# Side-chain swaps in a minibinder for the NEURL1B NHR domain

The starting design is a 79-residue helical minibinder that rests mostly against loops of its target, the NHR domain of the mouse E3 ubiquitin-protein ligase NEURL1B.

Target sequence: APRFHAQAKGKNVRLDGHSRRATRRNSFCNGVTFTQRPIRLYEQVRLRLVAVRPGWSGALRFGFTAHDPSLMSAQDIPKYACPDLVTRPGYWAKALPENLALRDTVLAYWADRHGRVFYSVNDGEPVLFHCGVAVGGPLWALIDVYGITDEVQLLES

Starting design: GLTKSTLKKIDDYIKRVKEGKLSRKQVQKEASDLREDALKLIGYENATYAYNAMHYAIDKAMEKYGLEFSELLKYFDEQ

The predicted pose of the binder on its target:
């Protein structure tokens, strides 16, 4: 299973000792994370929504990037994936609908060879989430721990 | 973005939270009302942007009045 990138992350992200849990602390912003390694086409990125705070607004944002996080400066990672990253080439992400972003929900998402991204909640029916992802090169997962979502955990695929 | 009027409401809200003048129910209700104000101003179809604007203004107000994030979020704990 992938781990979160230990250095290329928003300044309010705290990782556990194995870099599999990511928690946003101290602020509503700067919760952007990336996987340490690329995600293969059709490989599911699986996340459990470990901590949620349903009295707030907005849920995590998730998707992919064509940019290697190891080449990023942490200080240049912006406050929000949407719109601050997704307006740049090579970033694709959207918010999970709030009504699906419940505590202990398992979110799985993947890219196919046609540049489409699908997600599934609790192993339910896949939902087309995004199109136009550049699949000719490596992709890293991008997760912005945002809003009602306080903590997520990467799971085995 | 948010109007000066809405930004002032957010500022006043955080000030009153810091001063301990609001009950748990009031803290939650006013946060919900501010969310609706942002959605009405920016558009429900642009909810991502509305939430960003609201949360950024709240973060700025907390910094201004010295309200710690945990002090605000204790009113929204699930347990």
């Amino acid at each position: 299973a992938p781990r979160f990138h230990a250095q290329a992350k928003g300044k309010n992200v705290r990782l556990d000792g194995h870099s599999r849990r990511a928690t946003r602390r101290n602020s509503f912003c700067n919760g952007v994370t990336f996987t340490q390694r690329p995600i293969r086409l059709y490989e599911q990125v699986r996340l459990r929504l470990v901590a949620v705070r349903p009295g707030w607004s907005g849920a995590l944002r998730f998707g992919f990037t064509a940019h290697d996080p190891s080449l990023m400066s942490a200080q240049d990672i912006p406050k929000y994936a949407c719109p601050d990253l997704v307006t740049r080439p090579g970033y694709w992400a959207k918010a999970l609908p709030e009504n699906l972003a419940l505590r202990d929900t398992v979110l799985a998402y993947w890219a196919d060879r046609h540049g489409r991204v699908f997600y599934s909640v609790n192993d339910g029916e896949p939902v087309l989430f995004h199109c136009g992802v550049a699949v000719g090169g490596p992709l890293w997962a991008l997760i912005d721990v945002y809003g009602i979502t306080d903590e997520v955990q990467l799971l085995e695929s | 973005g948010l109007t000066k009027s809405t930004l002032k409401k957010i500022d006043d809200y955080i000030k009153r939270v810091k001063e301990g003048k609001l009950s748990r129910k009031q803290v939650q209700k006013e946060a919900s009302d501010l969310r609706e104000d942002a959605l009405k101003l920016i558009g429900y179809e642009n909810a991502t942007y509305a939430y960003n604007a609201m949360h950024y203004a709240i973060d700025k107000a907390m910094e201004k009045y010295g309200l710690e994030f945990s002090e605000l979020l204790k009113y929204f704990d699930e347990q």

Binder helix 3 runs past target Y146, Y80 and R61. Helix 2 meets target W56 and S57, while helix 4 and the tail after it cover target F28, W56 and R53. All structures here are modeled, and every verdict on binding is a prediction from them, not a measurement.

Each candidate makes one swap in the binder and is compared with the working design, the best one so far.

## Around target W56 and S57

Q: What does Y51K do to the interaction with the target?

A: It is predicted to loosen it. On helix 3, Y51 lies against target S57, G58 and Y146 and hydrogen-bonds to target E98. Lysine forms a salt bridge with E98 but gives up the packing, which suggests that a charge pair cannot replace the ring's broad surface.

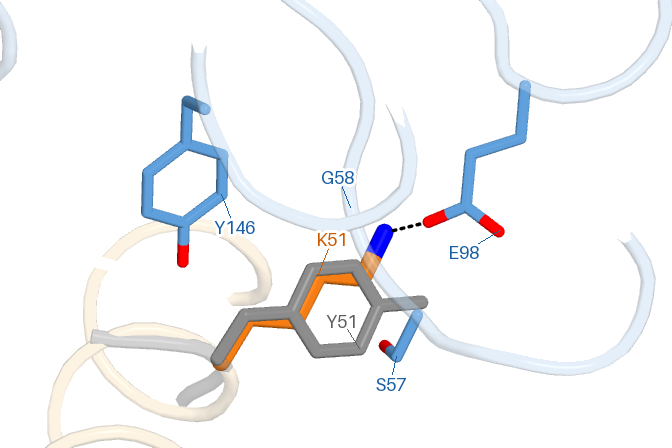
Y51K beside target S57, G58, E98 and Y146, with the old side chain gray, the new one orange and target residues blue. The close-ups each come from a single predicted structure, whose polar contacts are dashed; the text goes by what most predictions agree on, which may be fewer bonds.

Q: Does L72F strengthen or weaken the complex?

A: Neither, in the model. Leucine and phenylalanine at this helix 4 position both touch target F28 and W56, so the larger hydrophobic group finds no new partner. L72 stays.

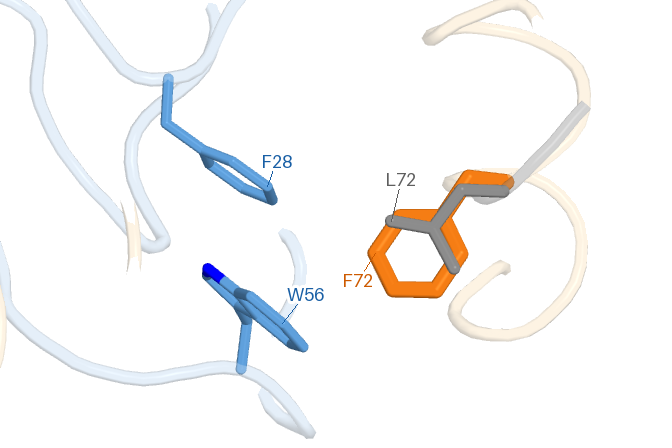
L72F with target F28 and W56.

Q: What does A31Y do to binding?

A: It greatly enhances predicted binding. On helix 2, alanine offers target W56 only a methyl group. Tyrosine keeps that contact and hydrogen-bonds to both the side chain and backbone of target S57. Its ring plausibly fills space that alanine leaves empty. A31Y enters the working design.

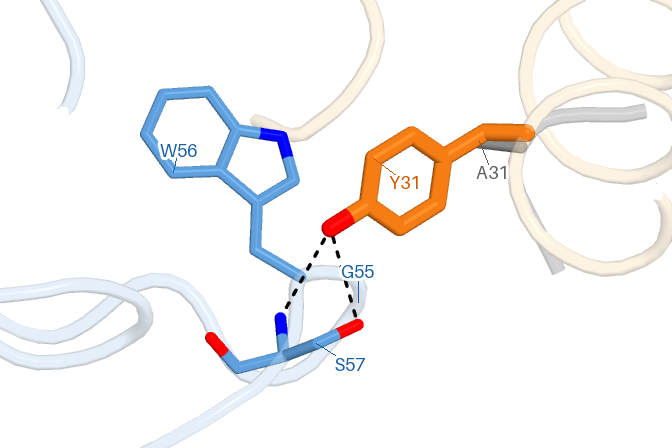
A31Y with target G55, W56 and S57.

Q: How is binding affected by R35H?

A: Very negatively, by prediction. R35, one turn along helix 2, hydrogen-bonds to target S57 and the backbone of target G55 and W56. Histidine is probably too short to span these partners, though the model cannot place this candidate reliably, so its contacts are unknown.

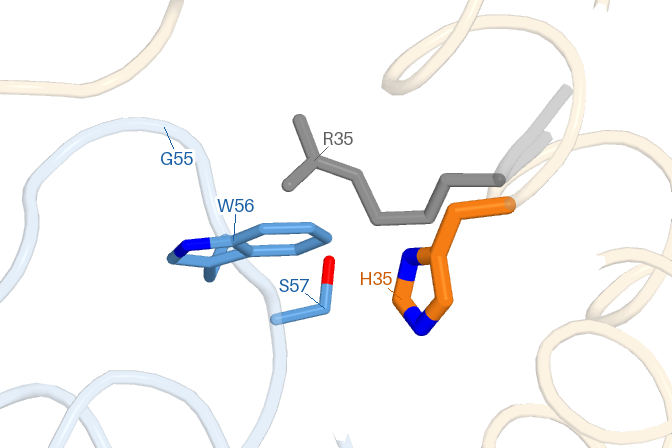
R35H with target G55, W56 and S57.

## Helix 4 against target R53 and F28

Q: Does the L73Y candidate outperform the working design?

A: No, it is predicted to bind less well. L73 rests on target R53 and W56. Tyrosine keeps both contacts and adds hydrogen bonds to target R53 and D150, but binder R35 loses its bond to target S57. Accommodating the ring may cost more elsewhere than it gains locally.

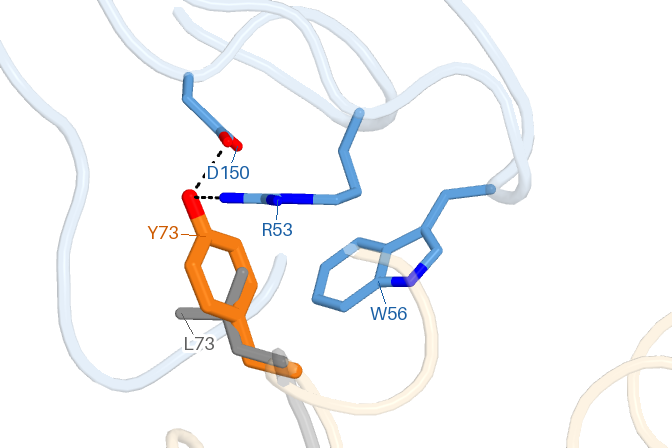
L73Y with target R53, W56 and D150.

Q: What does F69Y do to the interaction?

A: It probably loosens the modeled interaction. F69 covers target N26, S27, F28 and W56. Tyrosine adds hydrogen bonds to target R24 and the S27 backbone but leaves W56. Binder Y31 and Y51 also lose hydrogen bonds, which may outweigh the additions.

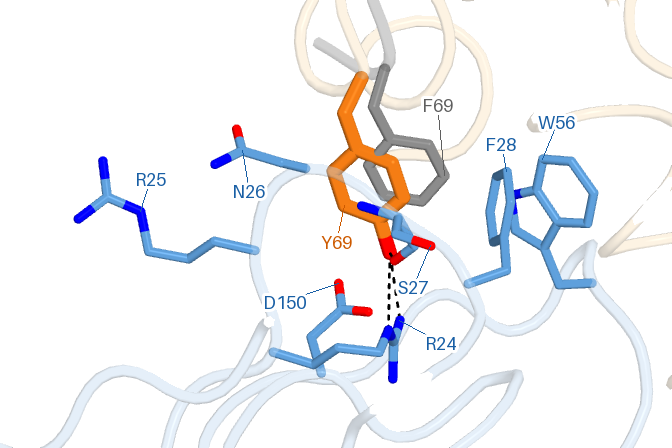
F69Y with target R24, N26, S27, F28 and W56.

## Polar contacts of helices 2 and 3

Q: Does T48D strengthen or weaken the complex?

A: It weakens the predicted complex. On helix 3, T48 touches target C82, whereas aspartate forms a salt bridge with target R61. Binder Y51 also loses its hydrogen bond to target E98. The new pairing may not repay these losses and the cost of stripping water from a charged group.

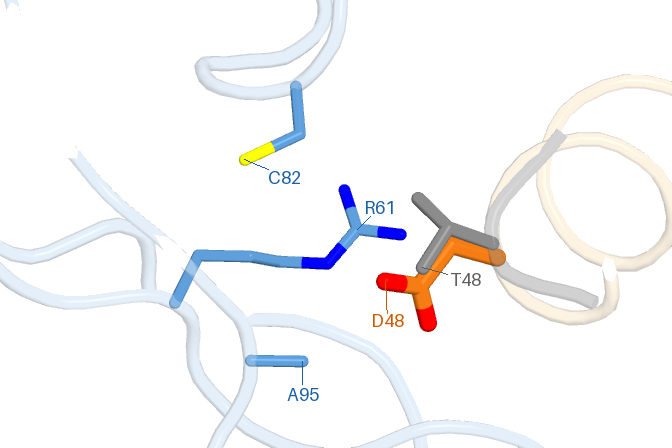
T48D with target R61, C82 and A95.

Q: What effect does R35Y have on binding?

A: It severely impairs predicted binding. As with histidine, no dependable bound arrangement emerges. Two different rings now fail to replace arginine, suggesting that target G55, W56 and S57 call for its long reach and multiple hydrogen-bond donors.

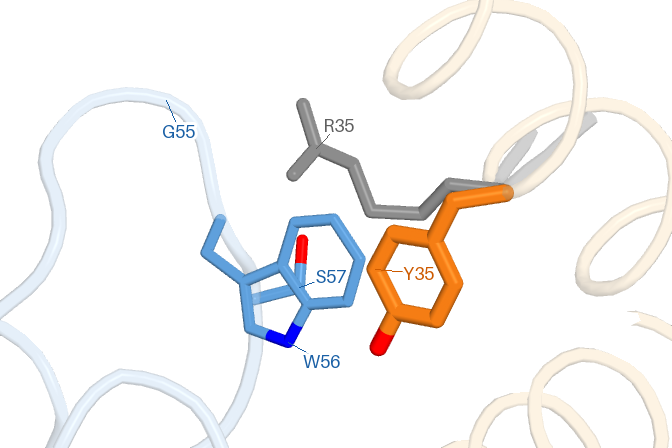
R35Y with target G55, W56 and S57.

Q: How is binding affected by Y56D?

A: Positively, in the model. Binder Y56, on helix 3, simply leans on target K79. Aspartate forms a salt bridge with that lysine and also touches and hydrogen-bonds to target Y80. A small acid appears to suit this pairing of a positive charge and a hydrogen-bond donor. Y56D joins A31Y in the working design.

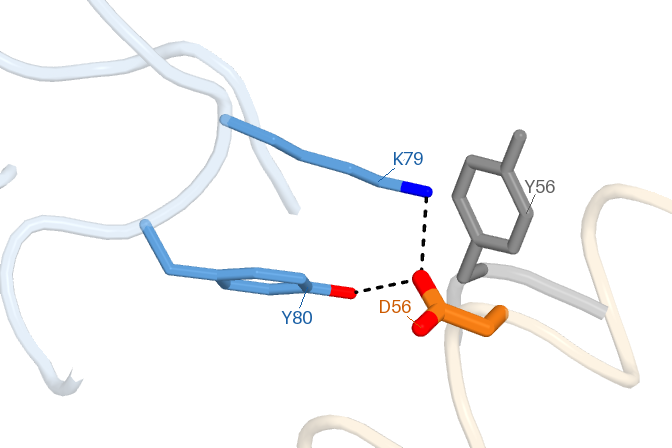
Y56D with target K79 and Y80.

Q: Does the N52I candidate bind better than the working design?

A: No, it is predicted to fall far short. In the middle of helix 3, N52 makes a web of side-chain and backbone hydrogen bonds with target R61, Y80, C82 and Y146. Isoleucine touches Y80 and Y146 but keeps only a backbone bond to Y146, and binder R35 loses its bonds to the target backbone. Similar size is apparently no substitute for an amide that both donates and accepts hydrogen bonds.

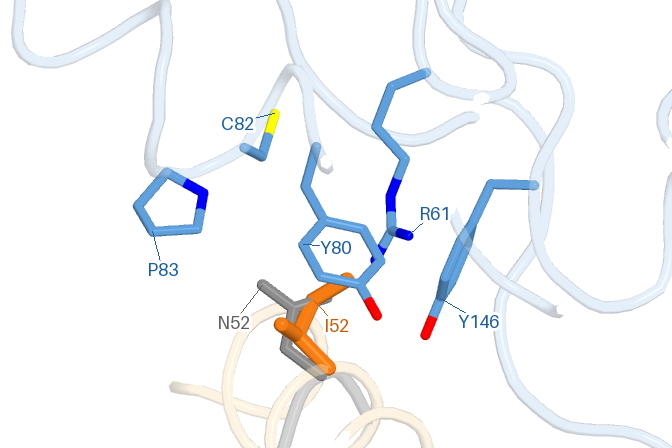
N52I with target R61, Y80, C82, P83 and Y146.

## Helix 4 and the tail

Q: What does F69L do to the interaction?

A: Nothing notable; the predicted interaction holds. Leucine sits against target N26, S27 and F28 just as phenylalanine does, so a hydrophobic side chain seems sufficient without an aromatic ring. F69 stays.

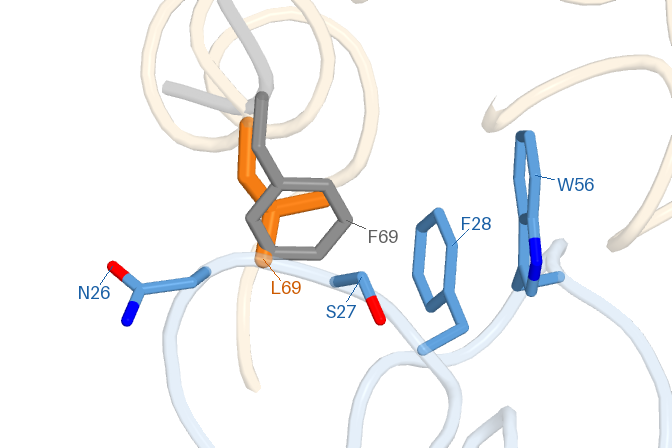
F69L with target N26, S27, F28 and W56.

Q: Does L73K strengthen or weaken the complex?

A: It slightly strengthens the modeled complex. Like leucine, lysine lies along target R53 and W56, but it brings a positive charge close to R53, normally a penalty. Contacts elsewhere are both gained and lost, and they do not clearly explain the improvement. L73K is carried forward with A31Y and Y56D.

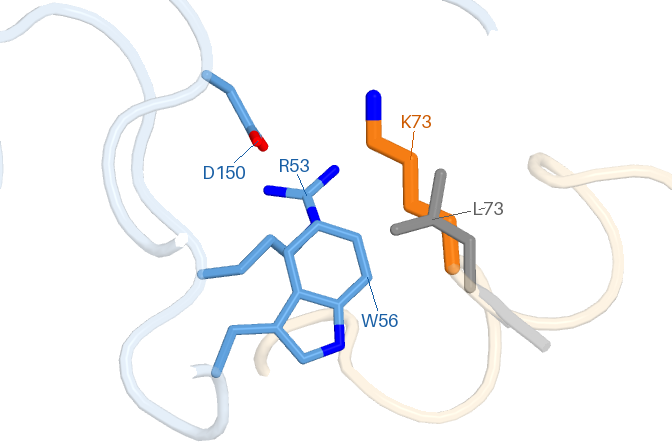
L73K with target R53, W56 and D150.

Q: What does E78I do to binding?

A: It leaves predicted binding about the same. In the binder's tail, E78 forms a salt bridge with target R103. Isoleucine exchanges this for nonpolar contact with target V52 and P54, apparently an even trade. E78 stays.

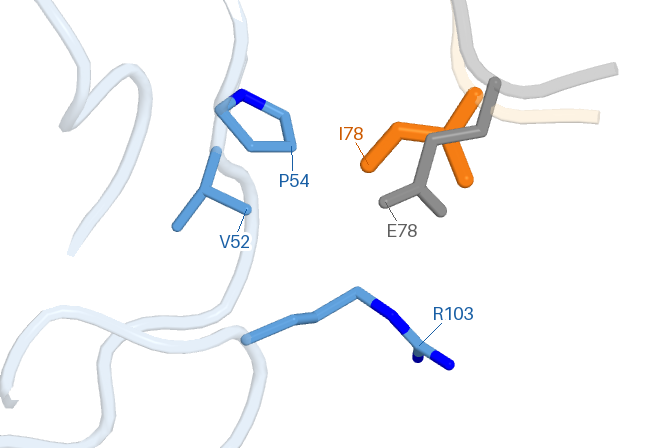
E78I with target V52, P54 and R103.

## The target loops bearing F28 and G55

Q: How is binding affected by D59E?

A: Hardly at all, by prediction. On helix 3, D59 hydrogen-bonds to target S27. The longer glutamate keeps that bond, touches target S27 and F28, and bonds to the F28 backbone. Its greater flexibility may offset the added contacts. D59 stays.

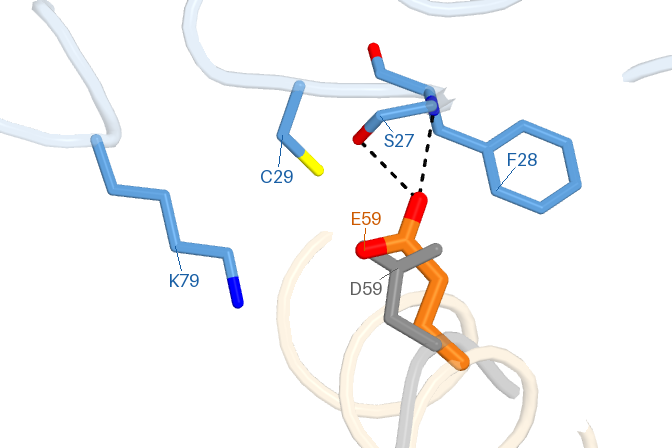
D59E with target S27, F28, C29 and K79.

Q: Does the Y31F candidate outperform the working design?

A: No, their predicted binding is on par. Without the hydroxyl, both hydrogen bonds to target S57 disappear, while the ring still meets target W56 and also touches F28. This suggests that the gain from A31Y owes more to the ring than to its hydrogen bonds. Y31 stays.

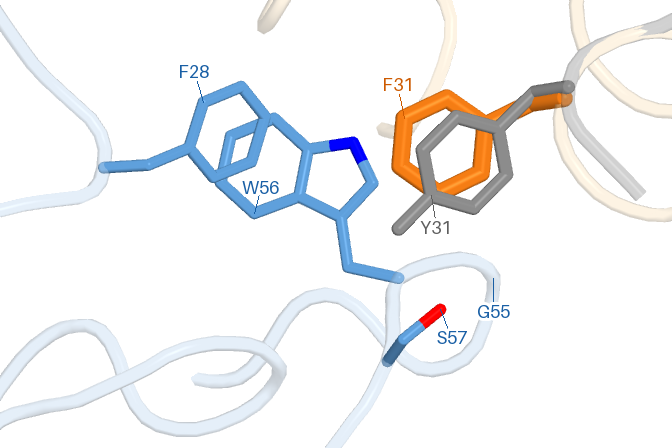
Y31F with target F28, G55, W56 and S57.

Q: What does E78Y do to the interaction?

A: Little; the computed interaction holds. Tyrosine gives up the salt bridge to target R103, rests on target P54 and hydrogen-bonds to the G55 backbone. As with isoleucine, the tail seems to find an alternative of similar value. E78 stays.

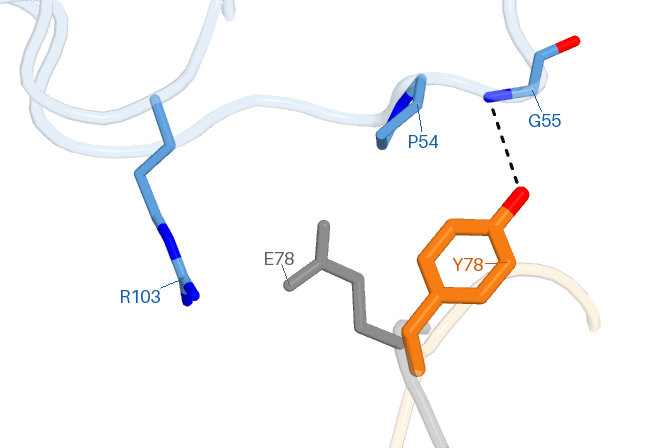
E78Y with target P54, G55 and R103.

## The whole interface

The best design overall carries A31Y, Y56D and L73K. It is predicted to bind far better than the starting design, and its interface is modeled with confidence.

Final design: GLTKSTLKKIDDYIKRVKEGKLSRKQVQKEYSDLREDALKLIGYENATYAYNAMHDAIDKAMEKYGLEFSELKKYFDEQ

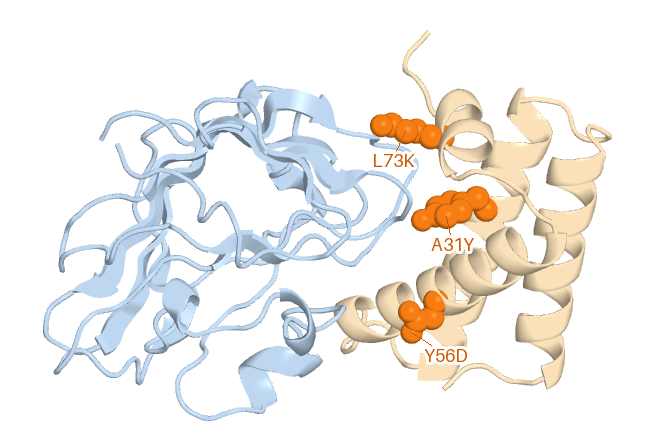
The final complex, with the target pale blue, the binder pale orange and the side chains changed by A31Y, Y56D and L73K as orange spheres.

On binder helix 2, the predictions favor an aromatic ring at position 31 against target W56, and arginine at 35 to hydrogen-bond with target G55, W56 and S57. On helix 3, they favor tyrosine at 51 across target S57, G58 and Y146, asparagine at 52 among target R61, Y80, C82 and Y146, and aspartate at 56 beside target K79 and Y80.

Other binder positions allow more choice. Leucine or phenylalanine serves at 69 and 72 over target F28, either acid serves at 59, and position 78 accepts glutamate, isoleucine or tyrosine. Lysine has a slight predicted edge over leucine at 73.

The predictions argue most strongly against histidine or tyrosine at 35 and isoleucine at 52. They also disfavor lysine at 51, aspartate at 48, tyrosine at 73 and probably tyrosine at 69. Each of those four adds a salt bridge or hydrogen bond while existing contacts are lost, so weigh any new polar contact against what it displaces.